A phenylalanine on a loop marks this site on a DUF402 domain-containing protein from Chloroflexota. The site also takes in a nonpolar patch of leucine and valine, and a helix bearing glutamine, glutamate and arginines.

The target's sequence is: MRQFTIIKRDAASQEQLRYSGVLHQQTAEYLCIDARFELADRDLGYIQLRQGDHFREWFYFGRWYNIFRVGDAQSGALKGWYCNITRPPRLGVQQIMADDLCLDLFVYPDGRALLLDEAEFAQLAISMNERAAARQAVAELRRMVARRQPPFDEISAAIRGRGGSPAPAH

The binder is an 84-residue minibinder that meets the target with two helices, and it starts as: MKTKEIKKIEEELDKLEEERESMSKKYEKIYQEYVEEFDEDDLEEVDEAYAEFYNLLSPFRSFVNNKIEILFELLEALEEEEEK

Here is the predicted structure of the unmutated complex.
């Protein structure tokens, strides 16, 4: 069982949080880590977090986002996906680090998406190129959701949006 | 013609996505061949090689990903215009 340290930094590259997870998968495209929510139960409105909830976390090399699948502590049942907009991650020995840019996309089990913290993102002191990369990351995530691309392949079949264009089934 | 432009952009996207996939497969193979020269029990050396290899490639991956996303944004805009 291999442990990895996940290091979250802010947009000024100051360390905000670090935690441990267990390596699930190591590929050419991403590092995937299993972690548990270790804090007391929290209601964020769009998701209710319970102590022990399972976080499966994909850190994509060269991409401006990561994706956290959140599952129930006991059953593992899907609660949704929490997608952080970040600068591309950097690897260390059993370590992965990324600078968080405040902007987050929460994806419900039915595929609806909620963009979070736009006001805070607007106030960040980052370059116009970085702002463009962050917005492009959100657009890529929305496209992945619409197409039910992994790890969003668990989205329920009852999605009204059906890929954003007319489907023959209508 | 919007239809001709859309098809041309879709072809360029297909090429870039194929190149990205081919790049990833090539790099995975190079990494696996490199790691085979280490003692299986020396995990620190393997982890150092993994980190060094993918950190070095990160700027190139970002550049390719950015090109793909720009083309998707252009495609989406052109498809929206065509439907009007």
């Amino acid at each position: 069982m291999r442990q990895f340290t996940i290091i979250k930094r802010d947009a000024a590259s100051q360390e905000q949080l670090r935690y441990s997870g267990v390596l699930h998968q190591q590929t050419a495209e991403y590092l995937c880590i299993d972690a548990r929510f270790e804090l007391a139960d929290r209601d964020l409105g769009y998701i209710q977090l319970r102590q022990g909830d399972h976080f499966r976390e994909w850190f994509y090399f060269g991409r401006w986002y990561n994706i956290f699948r959140v599952g129930d502590a006991q059953s593992g049942a899907l609660k949704g996906w929490y997608c952080n907009i970040t600068r591309p991650p950097r690897l260390g020995v059993q370590q992965i680090m990324a600078d968080d840019l405040c902007l987050d996309l929460f994806v419900y089990p039915d595929g609806r998406a909620l963009l979070l913290d736009e006001a805070e993102f607007a106030q960040l002191a980052i370059s116009m190129n970085e702002r463009a990369a962050a917005r492009q990351a959100v657009a890529e995530l929305r496209r992945m959701v619409a197409r039910r691309q992994p790890p969003f392949d668990e989205i329920s079949a009852a999605i009204r949006g059906r890929g954003g264009s007319p489907a023959p089934a209508h | 013609m919007k239809t001709k432009e859309i098809k041309k952009i879709e072809e360029e996207l297909d090429k870039l996505e194929e190149e990205r996939e081919s790049m990833s497969k090539k790099y995975e193979k190079i990494y696996q061949e490199y790691v085979e020269e280490f003692d299986e029990d020396d995990l620190e050396e393997v982890d150092e090689a993994y980190a060094e290899f993918y950190n070095l490639l990160s700027p190139f991956r970002s550049f390719v990903n950015n090109k793909i996303e720009i083309l998707f944004e252009l495609l989406e805009a052109l498809e929206e215009e065509e439907e009007k």

Each round makes one or more substitutions in the best design so far, called the current lead. Every structure and every gain, loss or tie described here is a computed estimate, and none has been measured.

Tyr54, on the binder's second helix, rests against the target's Ala28 and Phe61. How would you characterise the impact of Y54V on the bound state?

The bound state is predicted to be greatly stabilised, and the variant becomes the current lead. Val54 keeps the contact with target Phe61 and trades Ala28 for Leu91, while binder Tyr50 gains contact with target Thr27. A compact nonpolar side chain probably fits this patch better than a bulky ring.

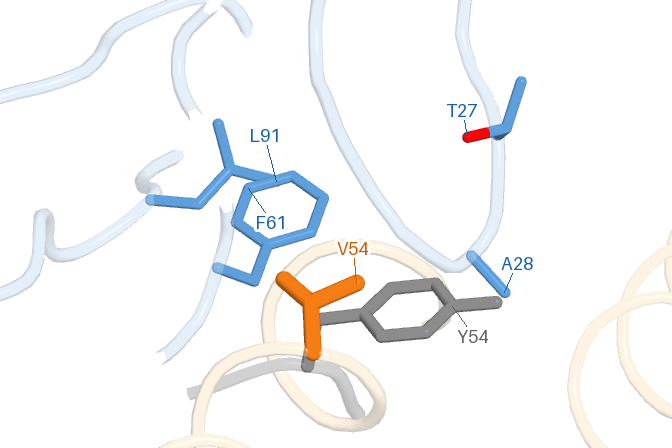
Y54V beside target Thr27, Ala28, Phe61 and Leu91, with the old side chain in gray, the new one in orange and target residues in blue. Only one of the repeated predictions is pictured each time, with dashes for its possible hydrogen bonds; the text follows the consensus of the predictions, so the two can differ.

Further along that helix, binder Glu76 has no lasting contact with the target. What is your call on E76R: keep, cut or indifferent?

Indifferent; predicted binding is flat, and the lead stands. Arg76 finds no steady partner either, which may be why reversing the charge matters so little. Binder Glu73 loses a hydrogen bond to target Gln136 at no evident cost.

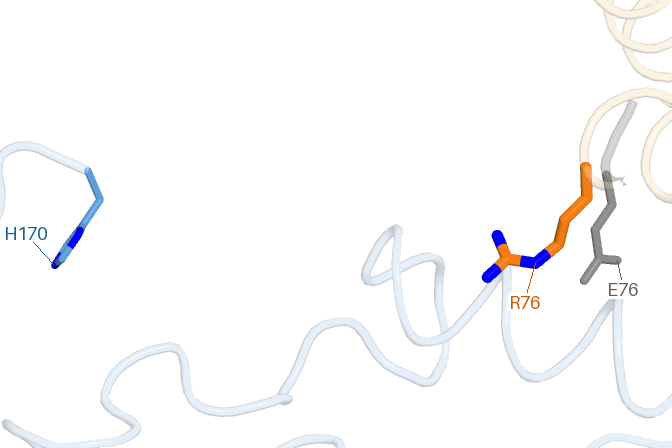
E76R, shown with target His170.

Binder Glu48 only grazes target Val93. Binder Glu69 lies against the target's Gln136 and like-charged Glu140, and forms a salt bridge with Arg143. What happens to binding in the E48W/E69Y variant?

It is predicted to stay put, so neither substitution is carried forward. Trp48 settles on target Val93, while Tyr69 touches target Trp64 and Gln136 and hydrogen-bonds to the Trp64 backbone. The new contacts and the relief of repulsion may simply offset the lost salt bridge.

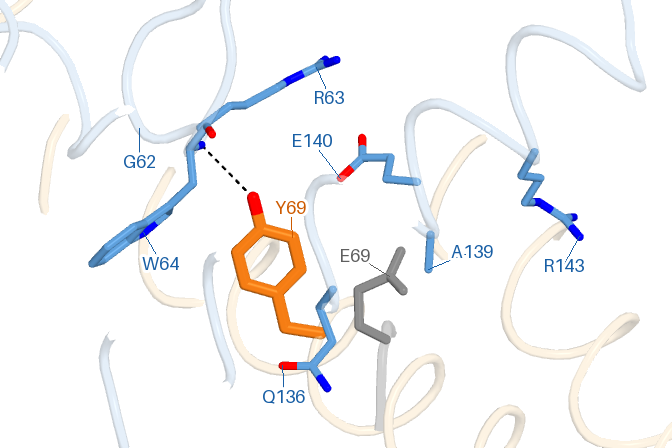
E69Y among target residues including Trp64, Gln136, Glu140 and Arg143.

Tyr31, on the binder's first helix, brushes target Gln26, while binder Asn55 touches target Leu91 and hydrogen-bonds to its backbone. True or false: the Y31T/N55V variant and the current lead are predicted to bind about equally?

False; the variant is predicted to bind far worse and is dropped. It has no reliable modelled position on the target, so its contacts cannot be read. A valine side chain cannot make asparagine's hydrogen bond, which is one possible cause, but losing the tyrosine could matter too.

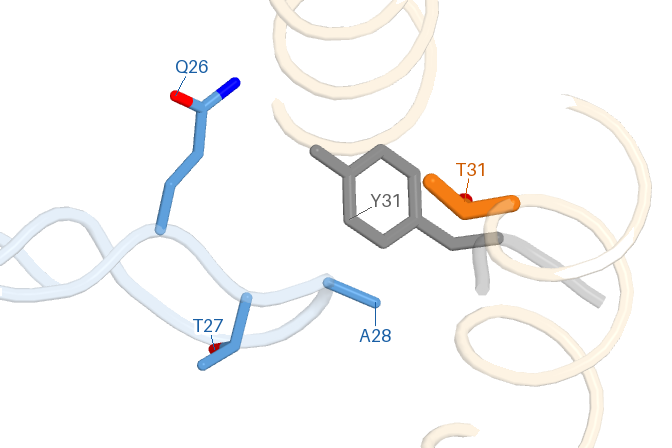
Y31T, with the variant laid onto the earlier design's pose, near target Gln26, Thr27 and Ala28.

Binder Glu28 lies against target Thr27 and Ala28 and hydrogen-bonds to the Ala28 backbone, while binder Val54 sits on target Phe61 and Leu91. Could E28Q/V54N cost the binder some of its grip?

Yes, the predicted grip loosens, and the lead is unchanged. Gln28 retains only target Thr27, and Asn54 only Phe61. Elsewhere, binder Arg20 meets target Arg63, and the hydrogen bond to target Gln136 passes from binder Glu73 to Glu76. The lost backbone bond and a polar amide on a nonpolar patch are both plausible causes.

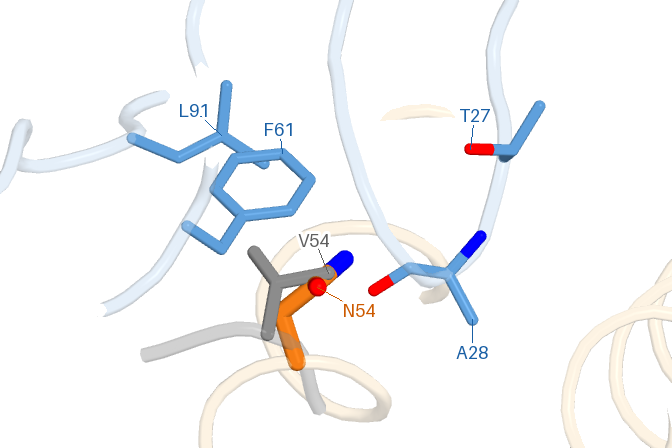
V54N with target Thr27, Ala28, Phe61 and Leu91.

Binder Tyr27 makes only glancing contact with target Ala28. Does Y27E improve binding, or is it a liability?

Neither; it is computed to be neutral and is not adopted. Glu27 skims the same alanine just as lightly, suggesting that this position is too peripheral for the change to count.

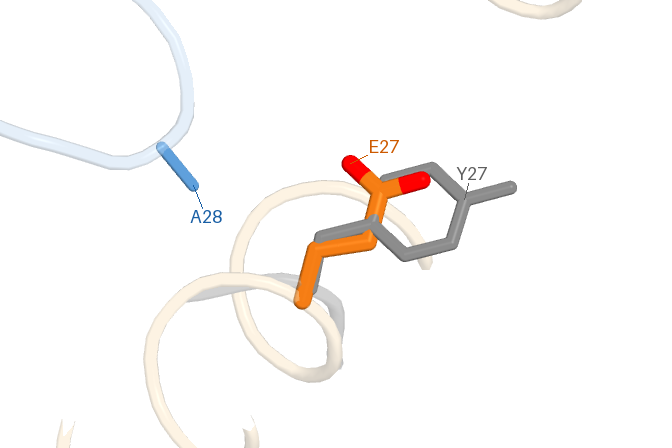
Y27E next to target Ala28.

Binder Tyr50 nestles among target Gln26, Thr27, Phe61 and Leu91, hydrogen-bonding to the backbones of Thr27 and Tyr30. Binder Glu69 still meets target Gln136, Glu140 and Arg143. What does Y50R/E69Q do to the bound state?

Its predicted stability is about the same, and the lead holds. Arg50 keeps only target Gln26, and Gln69 touches target Ala133 and Gln136. Binder Glu17, Tyr31 and Asp47 gain contacts with target Arg143, Ala28 and Val93, respectively, which may compensate for the tyrosine's lost interactions.

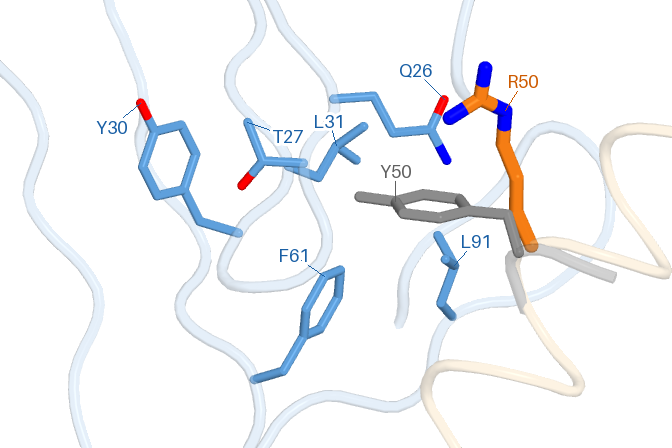
Y50R amid target Gln26, Thr27, Tyr30, Leu31, Phe61 and Leu91.

The lead therefore still has Tyr50, with its backbone hydrogen bonds and its ring against target Phe61 and Leu91. Would you keep Y50L, cut it or be indifferent?

Cut; predicted binding worsens sharply, and no dependable bound arrangement emerges. Being nonpolar is apparently not enough here. Since arginine is tolerated alongside E69Q, leucine may lack the reach or flat shape that arginine and tyrosine share.

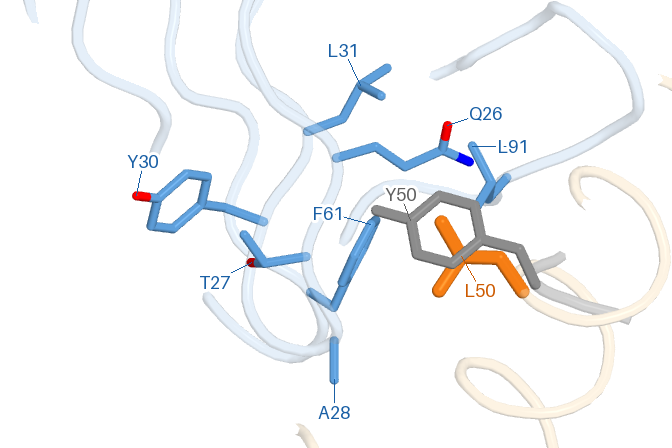
Y50L with target residues including Gln26, Thr27, Tyr30, Phe61 and Leu91.

Binder Phe72 leans on Arg143 in the target's helix. Where does binding go in the F72E variant?

It is expected to stay level, so Phe72 remains. Glu72 still touches target Arg143 and forms salt bridges with it and Arg147, and binder Glu76 also pairs with Arg143. However, binder Tyr50 loses its contacts with target Phe61 and Tyr30 and its packing against Thr27, so gains in one area may be cancelled in another.

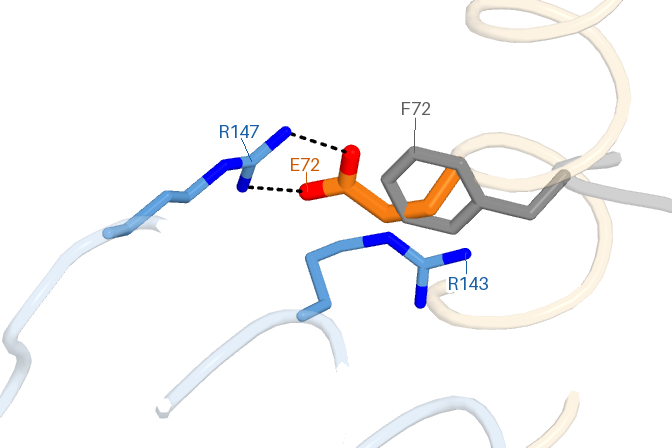
F72E beside target Arg143 and Arg147.

Binder Glu76 still lacks a steady partner on the target. Is it true or false that the E76D variant matches the current lead in predicted binding?

True; they come out about equal, and the lead stays. The shorter Asp76 also makes no lasting contact, consistent with a position that contributes little in this lead.

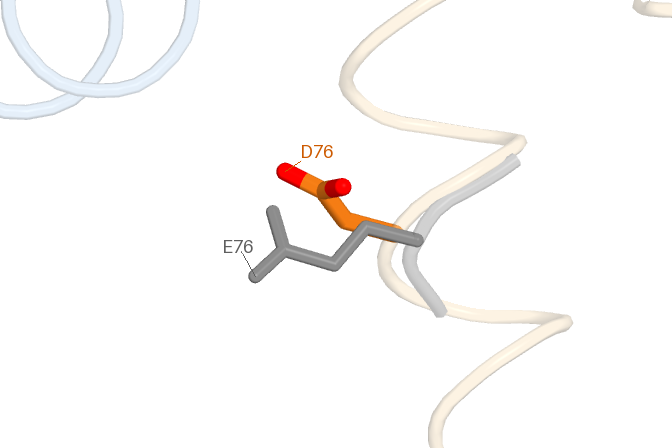
E76D, with the old binder laid onto the new pose and no target residue close enough to draw.

Binder Glu48 sits at the fringe of target Val93, and binder Ala51, a helical turn away, touches target Leu91 and Gly92. Could E48F/A51V weaken the binder's hold?

No, the predicted hold tightens, and this variant becomes the current lead. Phe48 rests on target Val93, and Val51 spans Leu91, Gly92 and Val93. Binder Leu57 also reaches target Ala28, though binder Tyr50 packs less against Thr27. Fuller coverage of the nonpolar patch probably explains the gain, but the round does not separate the two substitutions.

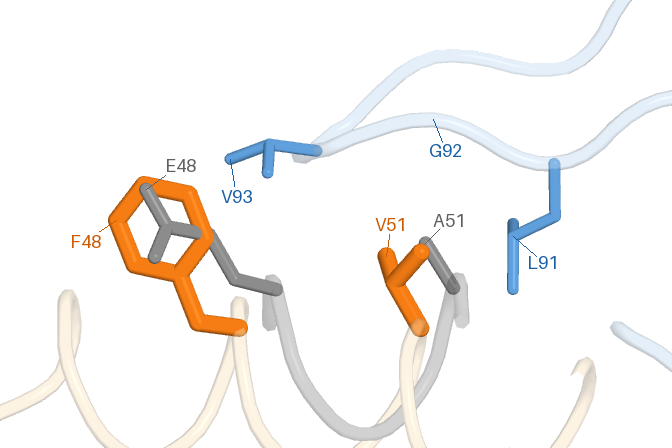
E48F/A51V against target Leu91, Gly92 and Val93.

In the new lead, binder Glu28 still touches target Thr27 and Ala28 and bonds to the latter's backbone, and binder Val54 still meets target Phe61 and Leu91. Is E28N/V54H an improvement or a liability?

It is a predicted liability and is set aside. Asn28 keeps the hydrogen bond but no longer packs against target Ala28, His54 has the same partners as valine, and some contacts even appear elsewhere. The contacts alone do not explain the decline, although histidine, larger and more polar than valine, may suit the patch less well.

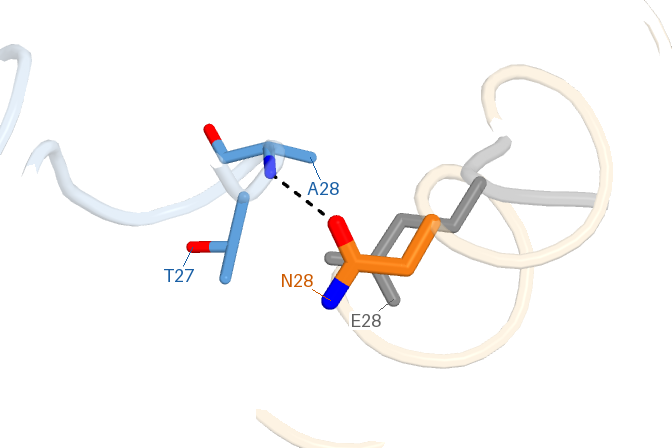
E28N alongside target Thr27 and Ala28.

Binder Phe48 covers target Val93, while binder Tyr50 touches target Gln26, Phe61 and Leu91 and bonds to the Thr27 and Tyr30 backbones. How does F48K/Y50F affect the bound state?

Its computed stability is essentially unaltered, and the lead is retained. Lys48 hardly reaches target Val93. Phe50 gives up the hydrogen bonds but keeps the ring's neighbours and adds packing against target Thr27. This suggests that the ring matters more than the hydroxyl and that Phe48 is dispensable, though opposing effects could be hidden in the pair.

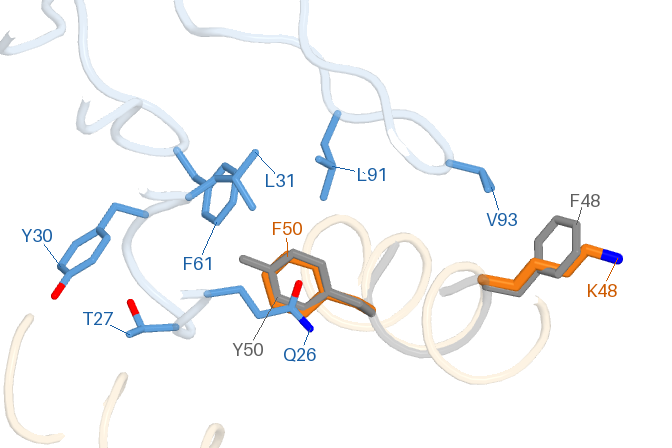
F48K/Y50F with target residues including Gln26, Thr27, Phe61, Leu91 and Val93.

Binder Ile68 just brushes target Glu140. What is your verdict on I68D: keep, cut or indifferent?

Cut; modelled binding is far worse. Asp68 hydrogen-bonds to target Gln136 but brings a negative charge close to Glu140, and binder Glu10 and Glu17 lose their bonds to target Arg143. Charge repulsion is the likely cause, a reminder that even a lightly touching position can be sensitive.

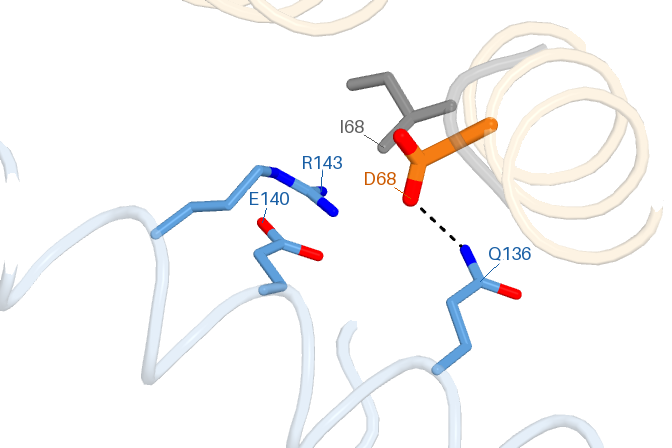
I68D near target Gln136, Glu140 and Arg143.

Binder Glu17 forms a salt bridge with target Arg143 and a hydrogen bond with Gln149, while binder Asn65 bonds to the backbone of target Gly62. What becomes of binding with E17Y/N65Q?

It is predicted to rise greatly, and the variant takes the lead. Tyr17 lies against target Glu140 and Arg143, and both Tyr17 and Gln65 hydrogen-bond to target Gln136, which binder Ile68 now touches too. Closer engagement of the target's helix seems to outweigh the lost polar contacts, though neither substitution can be credited alone.

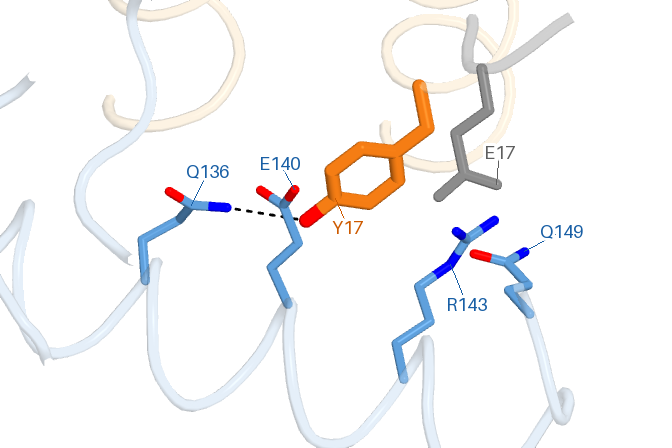
E17Y with target Gln136, Glu140, Arg143 and Gln149.

The best design overall carries E17Y/E48F/A51V/Y54V/N65Q and is predicted to bind far better than the start, with a confidently modelled interface. Its sequence is: MKTKEIKKIEEELDKLYEERESMSKKYEKIYQEYVEEFDEDDLEEVDFAYVEFVNLLSPFRSFVQNKIEILFELLEALEEEEEK

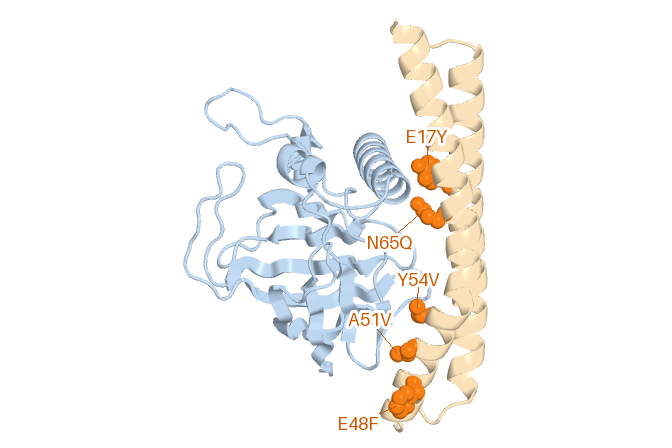
The whole final complex, with the target in pale blue, the binder in pale orange and the side chains that differ from the start as orange spheres.

Against the target's Phe61, Leu91 and Val93, the predictions favor a close nonpolar fit: an aromatic ring at binder position 50, compact valine at 54, and valine at 51, introduced with phenylalanine at the more tolerant 48. Along the target's helix, they favor binder Tyr17 and Gln65 together, both bonding to target Gln136, with uncharged Ile68 alongside. Binder positions 27, 69, 72 and 76 tolerate the substitutions tried, and extra salt bridges bring no net gain.

The predictions argue most directly against leucine at binder position 50 and aspartate at 68, beside target Glu140. Less certainly, because the evidence comes from paired substitutions, they favor keeping polar side chains out of position 54 and retaining the binder's Tyr31, Glu28 and Asn55.